Designing a minibinder for a Pseudomonadota (2Fe-2S)-binding protein

A phenylalanine, flanked along its strand by two tyrosines, marks the site on this (2Fe-2S)-binding protein. The 65-residue binder pairs its second strand with that strand and lays its second helix over the aromatic side chains. Read every binding effect here as a prediction, since structures and outcomes alike are computed, not measured.

Target: MRDFQYLCDIQEVQEDKATIVQIGKRSIGVFKLNDGSIHALLNLCPHKGAALCEGPVCGTTKETNDYEFEYIQRNEIIRCAWHGWEFDIKTGEFIVDRKIKARKFLTEIKNQKVYIKLSS

Starting binder: GPSSSEYTKFIAYKLDKDGNVIEEKKVKAKNVLKADADDFMRSLSRLLALKGNDYIEPDDNAEWV

In silico complex, binder last:
Amino acid sequence: MRDFQYLCDIQEVQEDKATIVQIGKRSIGVFKLNDGSIHALLNLCPHKGAALCEGPVCGTTKETNDYEFEYIQRNEIIRCAWHGWEFDIKTGEFIVDRKIKARKFLTEIKNQKVYIKLSS
Amino acid sequence: GPSSSEYTKFIAYKLDKDGNVIEEKKVKAKNVLKADADDFMRSLSRLLALKGNDYIEPDDNAEWV
Repeated sequence: MRDFQYLCDIQEVQEDKATIVQIGKRSIGVFKLNDGSIHALLNLCPHKGAALCEGPVCGTTKETNDYEFEYIQRNEIIRCAWHGWEFDIKTGEFIVDRKIKARKFLTEIKNQKVYIKLSS
Repeated sequence: GPSSSEYTKFIAYKLDKDGNVIEEKKVKAKNVLKADADDFMRSLSRLLALKGNDYIEPDDNAEWV
């Protein structure tokens, strides 16, 4: 585990909202998705600097035909509370324009503990 | 009761500058659970505003389950 440091116990990570962990100068949102995978994002929205990970965990809405929609990626989206920007938790990508990203960090699970690589 | 059970339905409205309804569009959405309703409505309203719709409301509030 090169350059990984302890972040939190896996039992602390919530399934329906981020668990917020302060580590050094950074506020980190830790997510557990329905497939059991763990993801970490900086708690900072790239739009206007809101506390991104304190918003709701949800899905997103896709337009499949004119005036027809489908709700997708349930529990895989974090929505910023300020302006409703939606980011994919797995990739950090803004749903509307994938070139815009929330800061995502690599994580590892060992012995029921979550570790984070802040240089990742 | 039986309906188009795989879809949740809404009506989107375009208004003129005086607030009169000038267009109504039927909207349907798939894979929306009751627990998703608030998040979905927020997302849907944003997408429909990009199409020029000023207001939406649920079309069907019936208890079907």

Replacements are always in the binder, and each variant is compared with the parent sequence, meaning the best design so far.

Lys28Met alters a strand lysine salt-bridged to target Glu68, and Leu48Phe a helix leucine against target Tyr67 and Phe69. Set against the parent sequence, this variant is predicted to be an equivalent binder. The salt bridge goes but the backbone pairing and aromatic contacts stay, suggesting the bridge is dispensable.

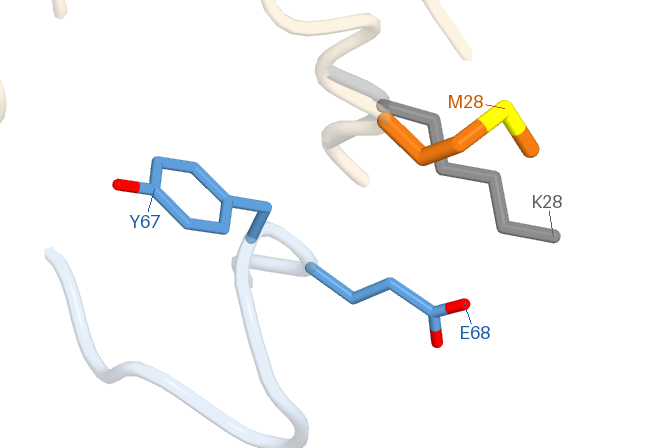
Lys28Met near target Tyr67 and Glu68, with the old side chain gray, the new one orange and target residues blue. The close-ups each come from a single predicted structure, whose polar contacts are dashed; the text goes by what most predictions agree on, which may be fewer bonds.

Arg46Trp changes a helix residue grazing target Gly84 and Val96, and Asn53Ser a loop residue hydrogen-bonded to target Tyr67. Predicted affinity roughly matches the parent's. Neither newcomer holds a contact, though binder Val27 now reaches Tyr67 and may compensate.

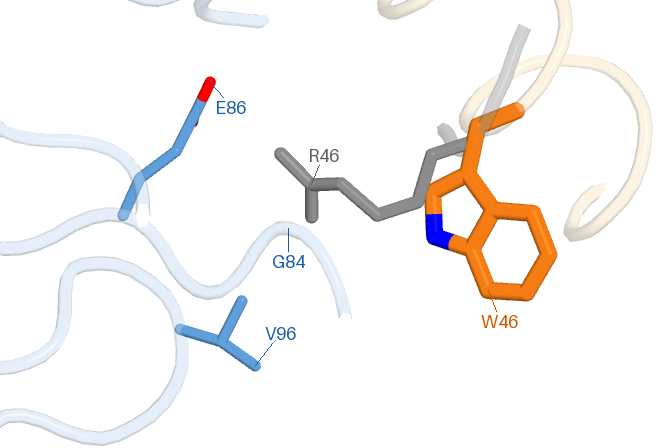
Arg46Trp near target Gly84, Glu86 and Val96.

Lys25Met and Lys28Tyr replace strand lysines lying on target Tyr67 and Glu68, respectively. The modeled complex shows essentially unchanged binding. Both new side chains keep that packing, so the charges seem unnecessary.

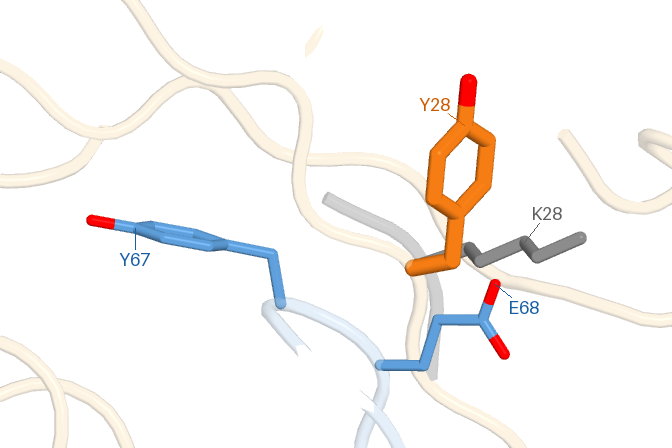
Lys28Tyr beside target Tyr67 and Glu68.

Val27Asp changes a strand valine on target Phe69, and Lys51Asp a helix lysine salt-bridged to target Glu63 and Asp66. This variant is a far weaker predicted binder, with no reliable bound arrangement. Burying a carboxylate and facing acids with another acid are both plausible causes.

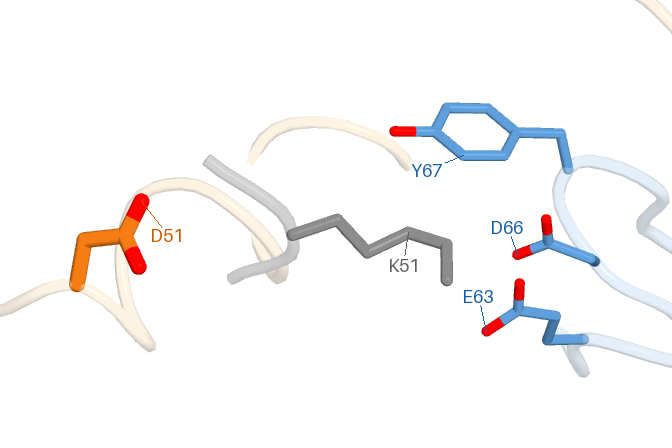
Lys51Asp, laid onto the parent's pose, near target Glu63, Asp66 and Tyr67.

In the helix, Asp36Phe replaces a salt bridge partner of target Arg74, and Ser43Tyr a hydrogen bond partner of target Thr61. Computed affinity falls sharply. No convincing complex emerges, perhaps because two bulky rings cannot fit where small polar groups sat.

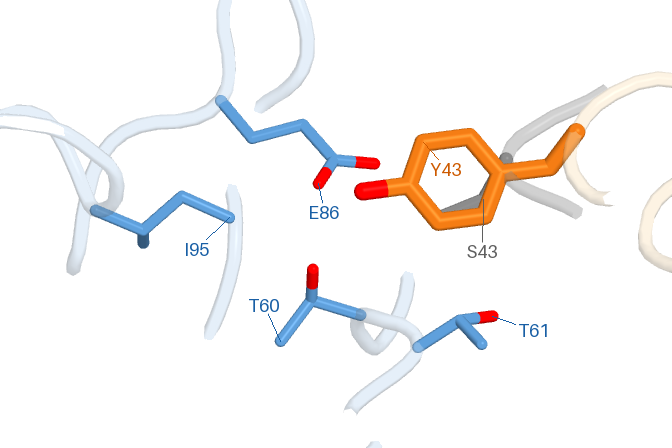
Ser43Tyr among target Thr60, Thr61, Glu86 and Ile95.

Thr8Ser, in a loop, and Leu50Lys, in the helix, change residues with no lasting target contact. The complex shows improved predicted binding, and this becomes the parent sequence. Binder Asp39 gains a hydrogen bond to target Tyr71, but neither new residue engages the target, so their contacts don't explain the gain.

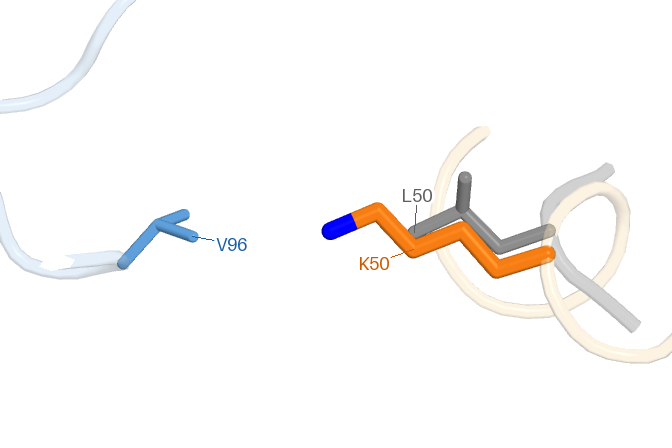
Leu50Lys near target Val96.

Lys30Gly alters a strand residue whose backbone pairs with target Phe69 and Tyr71, while Lys51Leu replaces the lysine bridging target Glu63 and Asp66. The variant is predicted to bind more weakly. The pairing survives, but Leu51 touches only target Tyr67. Lost salt bridges or a floppier strand could be responsible.

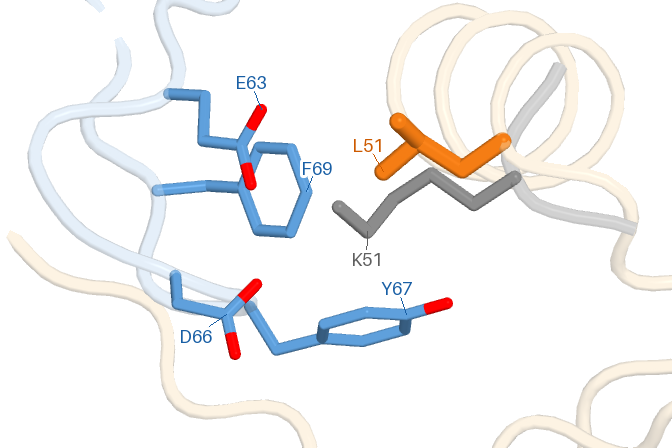
Lys51Leu with target Glu63, Asp66, Tyr67 and Phe69.

Lys25Ser and Val27Ile change strand residues resting on target Tyr67 and Phe69, respectively. Modeled affinity drops far below the parent's. Ile27 touches both rings, but Ser25 and binder Leu48 lose Tyr67, suggesting disturbed packing around that ring.

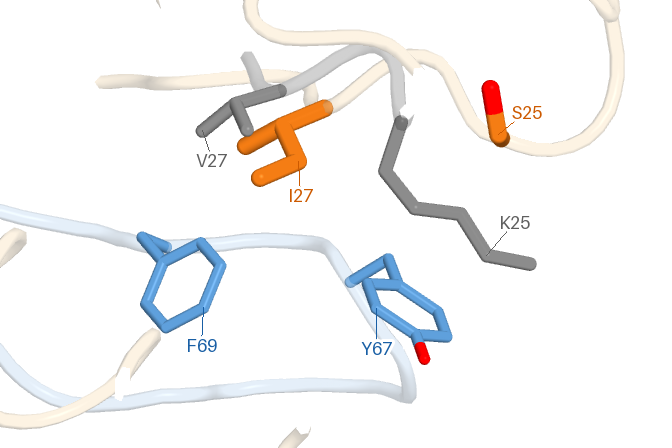
Val27Ile and Lys25Ser beside target Tyr67 and Phe69.

Phe40Tyr adds a hydroxyl to a helix ring against target Thr61 and Tyr71, and Arg42Ser removes a positive charge near target Arg79. The modeled complex shows greatly impaired binding. Tyr40 keeps its neighbors while Ser42 has no stable partner. A poorly accommodated hydroxyl is one possible cause.

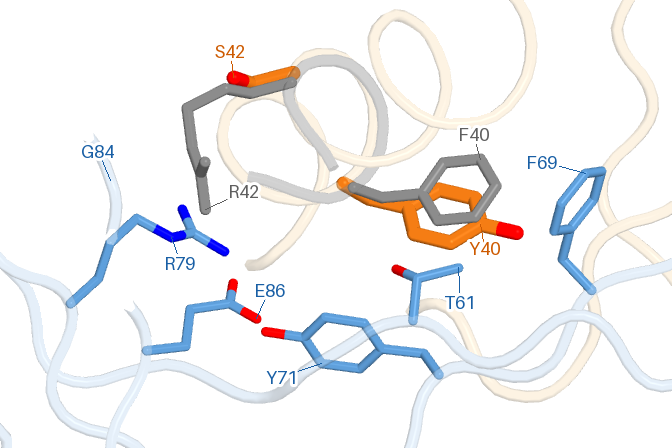
Phe40Tyr and Arg42Ser with target Thr61, Phe69, Tyr71 and Arg79.

Arg42Glu reverses that charge near target Arg79, Leu47Tyr enlarges a helix residue on target Thr61 and Phe69, and Lys50Arg changes one without a partner. This variant is a stronger predicted binder and becomes the parent sequence. Glu42 lies against Arg79, Tyr47 keeps Phe69 and hydrogen-bonds to target Glu63, and Arg50 reaches target Val96. Any of these could contribute.

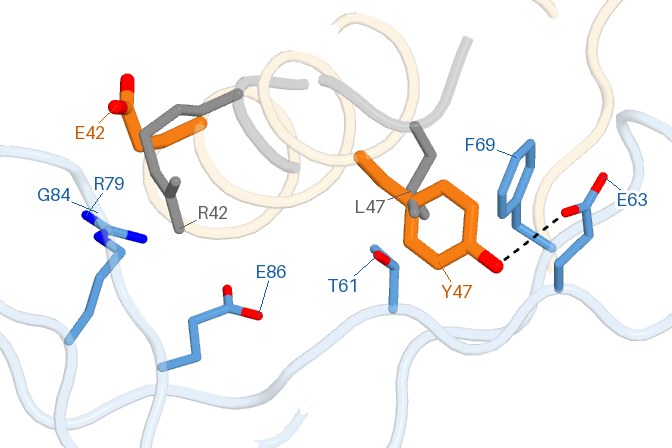
Leu47Tyr and Arg42Glu with target Thr61, Glu63, Phe69 and Arg79.

Asp39Glu lengthens a helix acid touching target Cys58 and Arg79, Glu42Trp replaces another neighbor of Arg79, and Lys51Tyr replaces the partner of target Glu63 and Asp66. Expected affinity decreases steeply. Glu39 keeps its salt bridge but loses Cys58, Trp42 rests on Arg79, and Tyr51 only hydrogen-bonds to Glu63. Losing the charge at 51 is again a suspect.

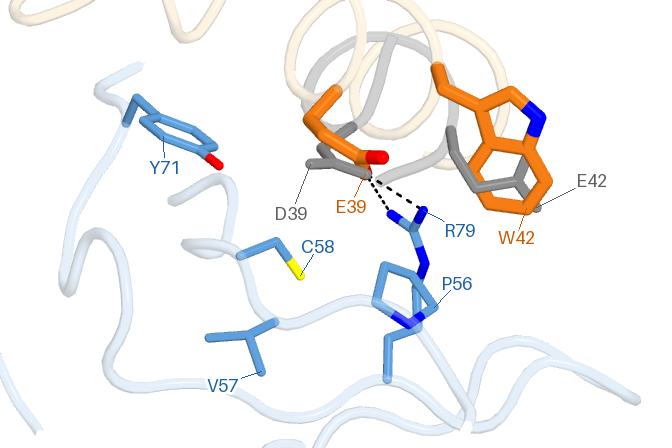
Asp39Glu and Glu42Trp near target Cys58, Tyr71 and Arg79.

Lys25Ser shortens the side chain on target Tyr67, and Glu42Arg restores arginine beside target Arg79. Predicted binding is severely impaired, and the binder cannot be placed with confidence. Both Ser25 variants fare badly, which points toward the serine, though charge repulsion may add to it.

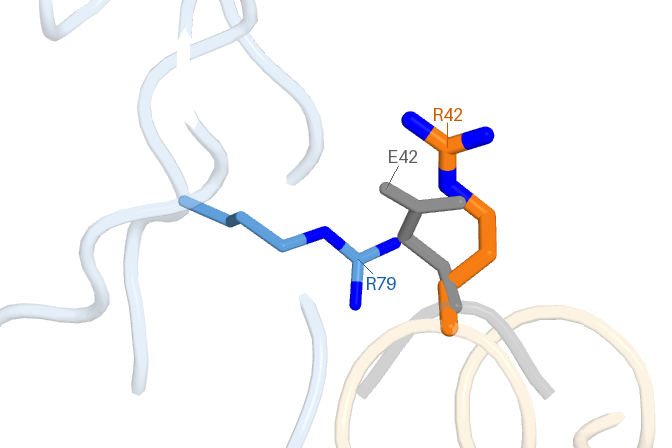
Glu42Arg beside target Arg79.

Lys28Met, at the contact with target Glu68, returns with Ser43Asn and Arg46Leu. Ser43 hydrogen-bonds to target Thr61 and Glu86, and Arg46 touches target His83 and Gly84. The variant is a much weaker binder in the model. Asn43 trades Thr61 for target Gly59 and Arg79, and Leu46 only brushes Gly84. Since Met28 was tolerated earlier, the helix replacements are likelier causes.

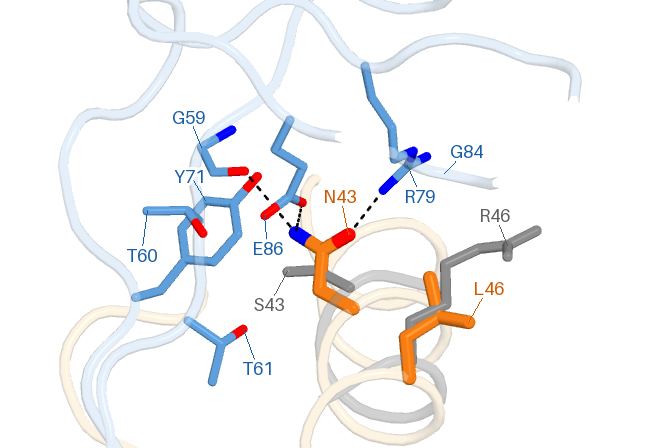
Ser43Asn and Arg46Leu with target Gly59, Thr61, Arg79, Gly84 and Glu86.

Lys25Arg and Lys30Leu change strand lysines against target Tyr67 and Glu70, respectively. Computed affinity decreases. Arg25 adds a salt bridge to target Asp66, while Leu30 keeps the backbone pairing but loses Glu70. That acidic neighbor may prefer lysine.

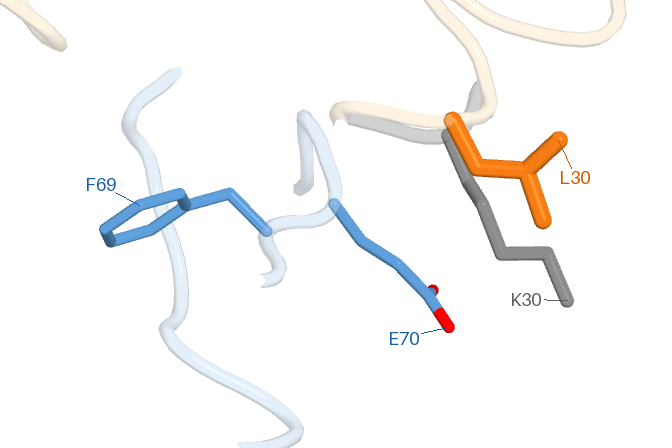
Lys30Leu beside target Phe69 and Glu70.

Lys25Tyr and Leu44Phe put rings at a strand contact with target Tyr67 and a helix contact with target Phe69. The complex shows much poorer predicted binding. Both contacts persist, but binder Leu48 loses Tyr67 and binder Lys51 loses its bridge to target Asp66, as though added bulk displaces the helix.

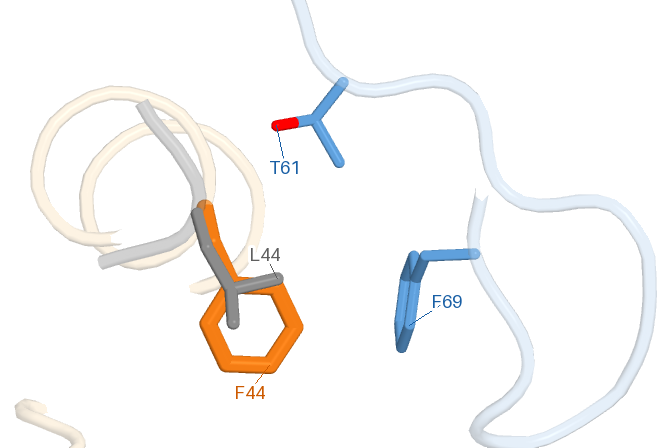
Leu44Phe near target Thr61 and Phe69.

Glu42Arg, beside target Arg79, now comes with Leu44Ala, which trims the leucine on target Phe69. This variant is predicted to bind more strongly and becomes the parent sequence. Ala44 still touches Phe69, binder Phe40 now reaches it too, and binder Ser43 settles against target Thr61. A closer-seated helix may outweigh the like charges of Arg42 and Arg79, though neither replacement is tested alone.

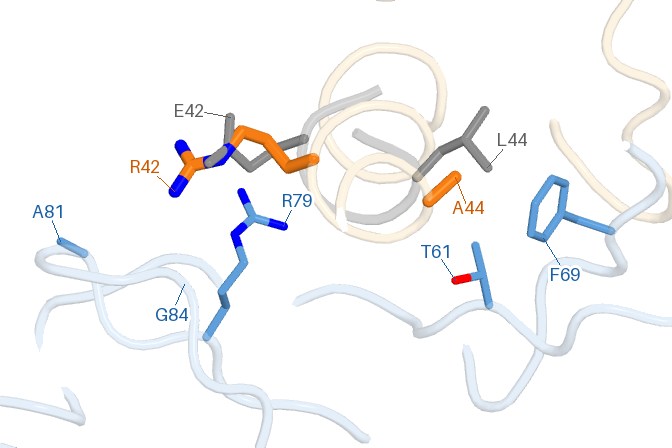
Leu44Ala and Glu42Arg with target Thr61, Phe69 and Arg79.

Ala29Leu enlarges a strand residue skimming target Phe69, and Asn53Tyr replaces the loop's hydrogen bond partner for target Tyr67. Predicted affinity falls far below the parent's. Leu29 gains nothing, Tyr53 touches Tyr67 without the hydrogen bond, and binder Ala44 loses Phe69. Because Ser53 gave up that bond without evident cost, crowding is the likelier explanation.

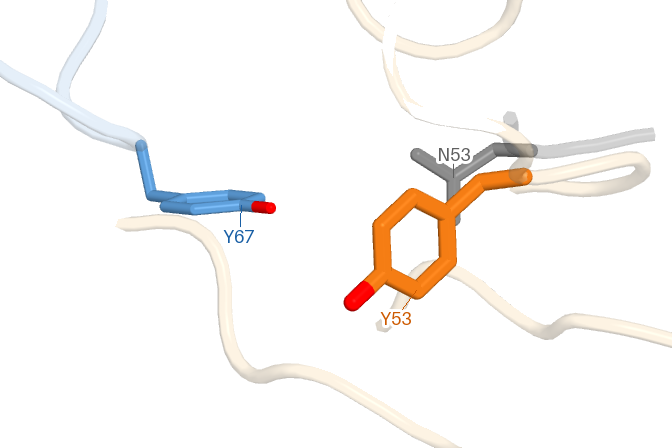
Asn53Tyr beside target Tyr67.

The best design overall carries Thr8Ser, Leu44Ala, Leu47Tyr and Leu50Arg, with position 42 back at arginine. Its interface is modeled with confidence, and it is predicted to bind far better than the starting binder.

Final binder: GPSSSEYSKFIAYKLDKDGNVIEEKKVKAKNVLKADADDFMRSASRYLARKGNDYIEPDDNAEWV

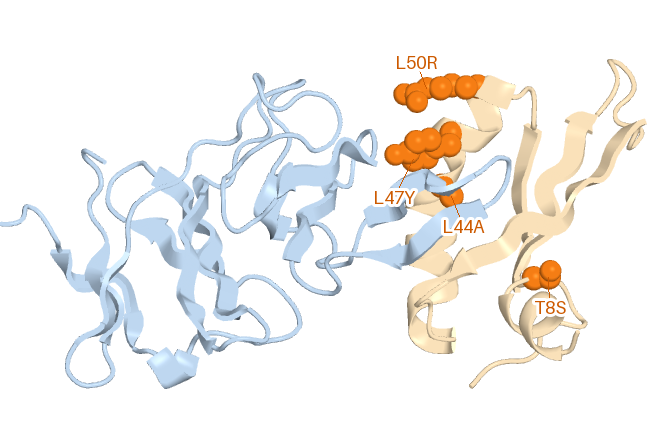
The final complex, with the target pale blue, the binder pale orange and side chains that differ from the start as orange spheres.

The predictions favor a binder that pairs its backbone at 28 and 30 with the target strand and covers target Tyr67, Phe69 and Tyr71 with closely fitted side chains. On the binder, that means a long, flexible residue at 25, Val27, Phe40, Leu48 and small residues at 29 and 44, with Tyr47 spanning target Thr61, Glu63 and Phe69. Around this core, they favor binder Asp36 and Asp39 facing target Arg74 and Arg79, a compact Ser43 against target Thr61, Lys30 beside target Glu70, and Lys51 bridging target Glu63 and Asp66.

The side chain at binder position 28 looks flexible in identity, and both glutamate and arginine at 42 appear in improved designs. The models disfavor serine at 25, an acid at 27, loss of the positive charge at 51, and extra bulk at 29, 40, 43, 44 or 53. Every variant combines replacements, so each of these single-position preferences remains an inference.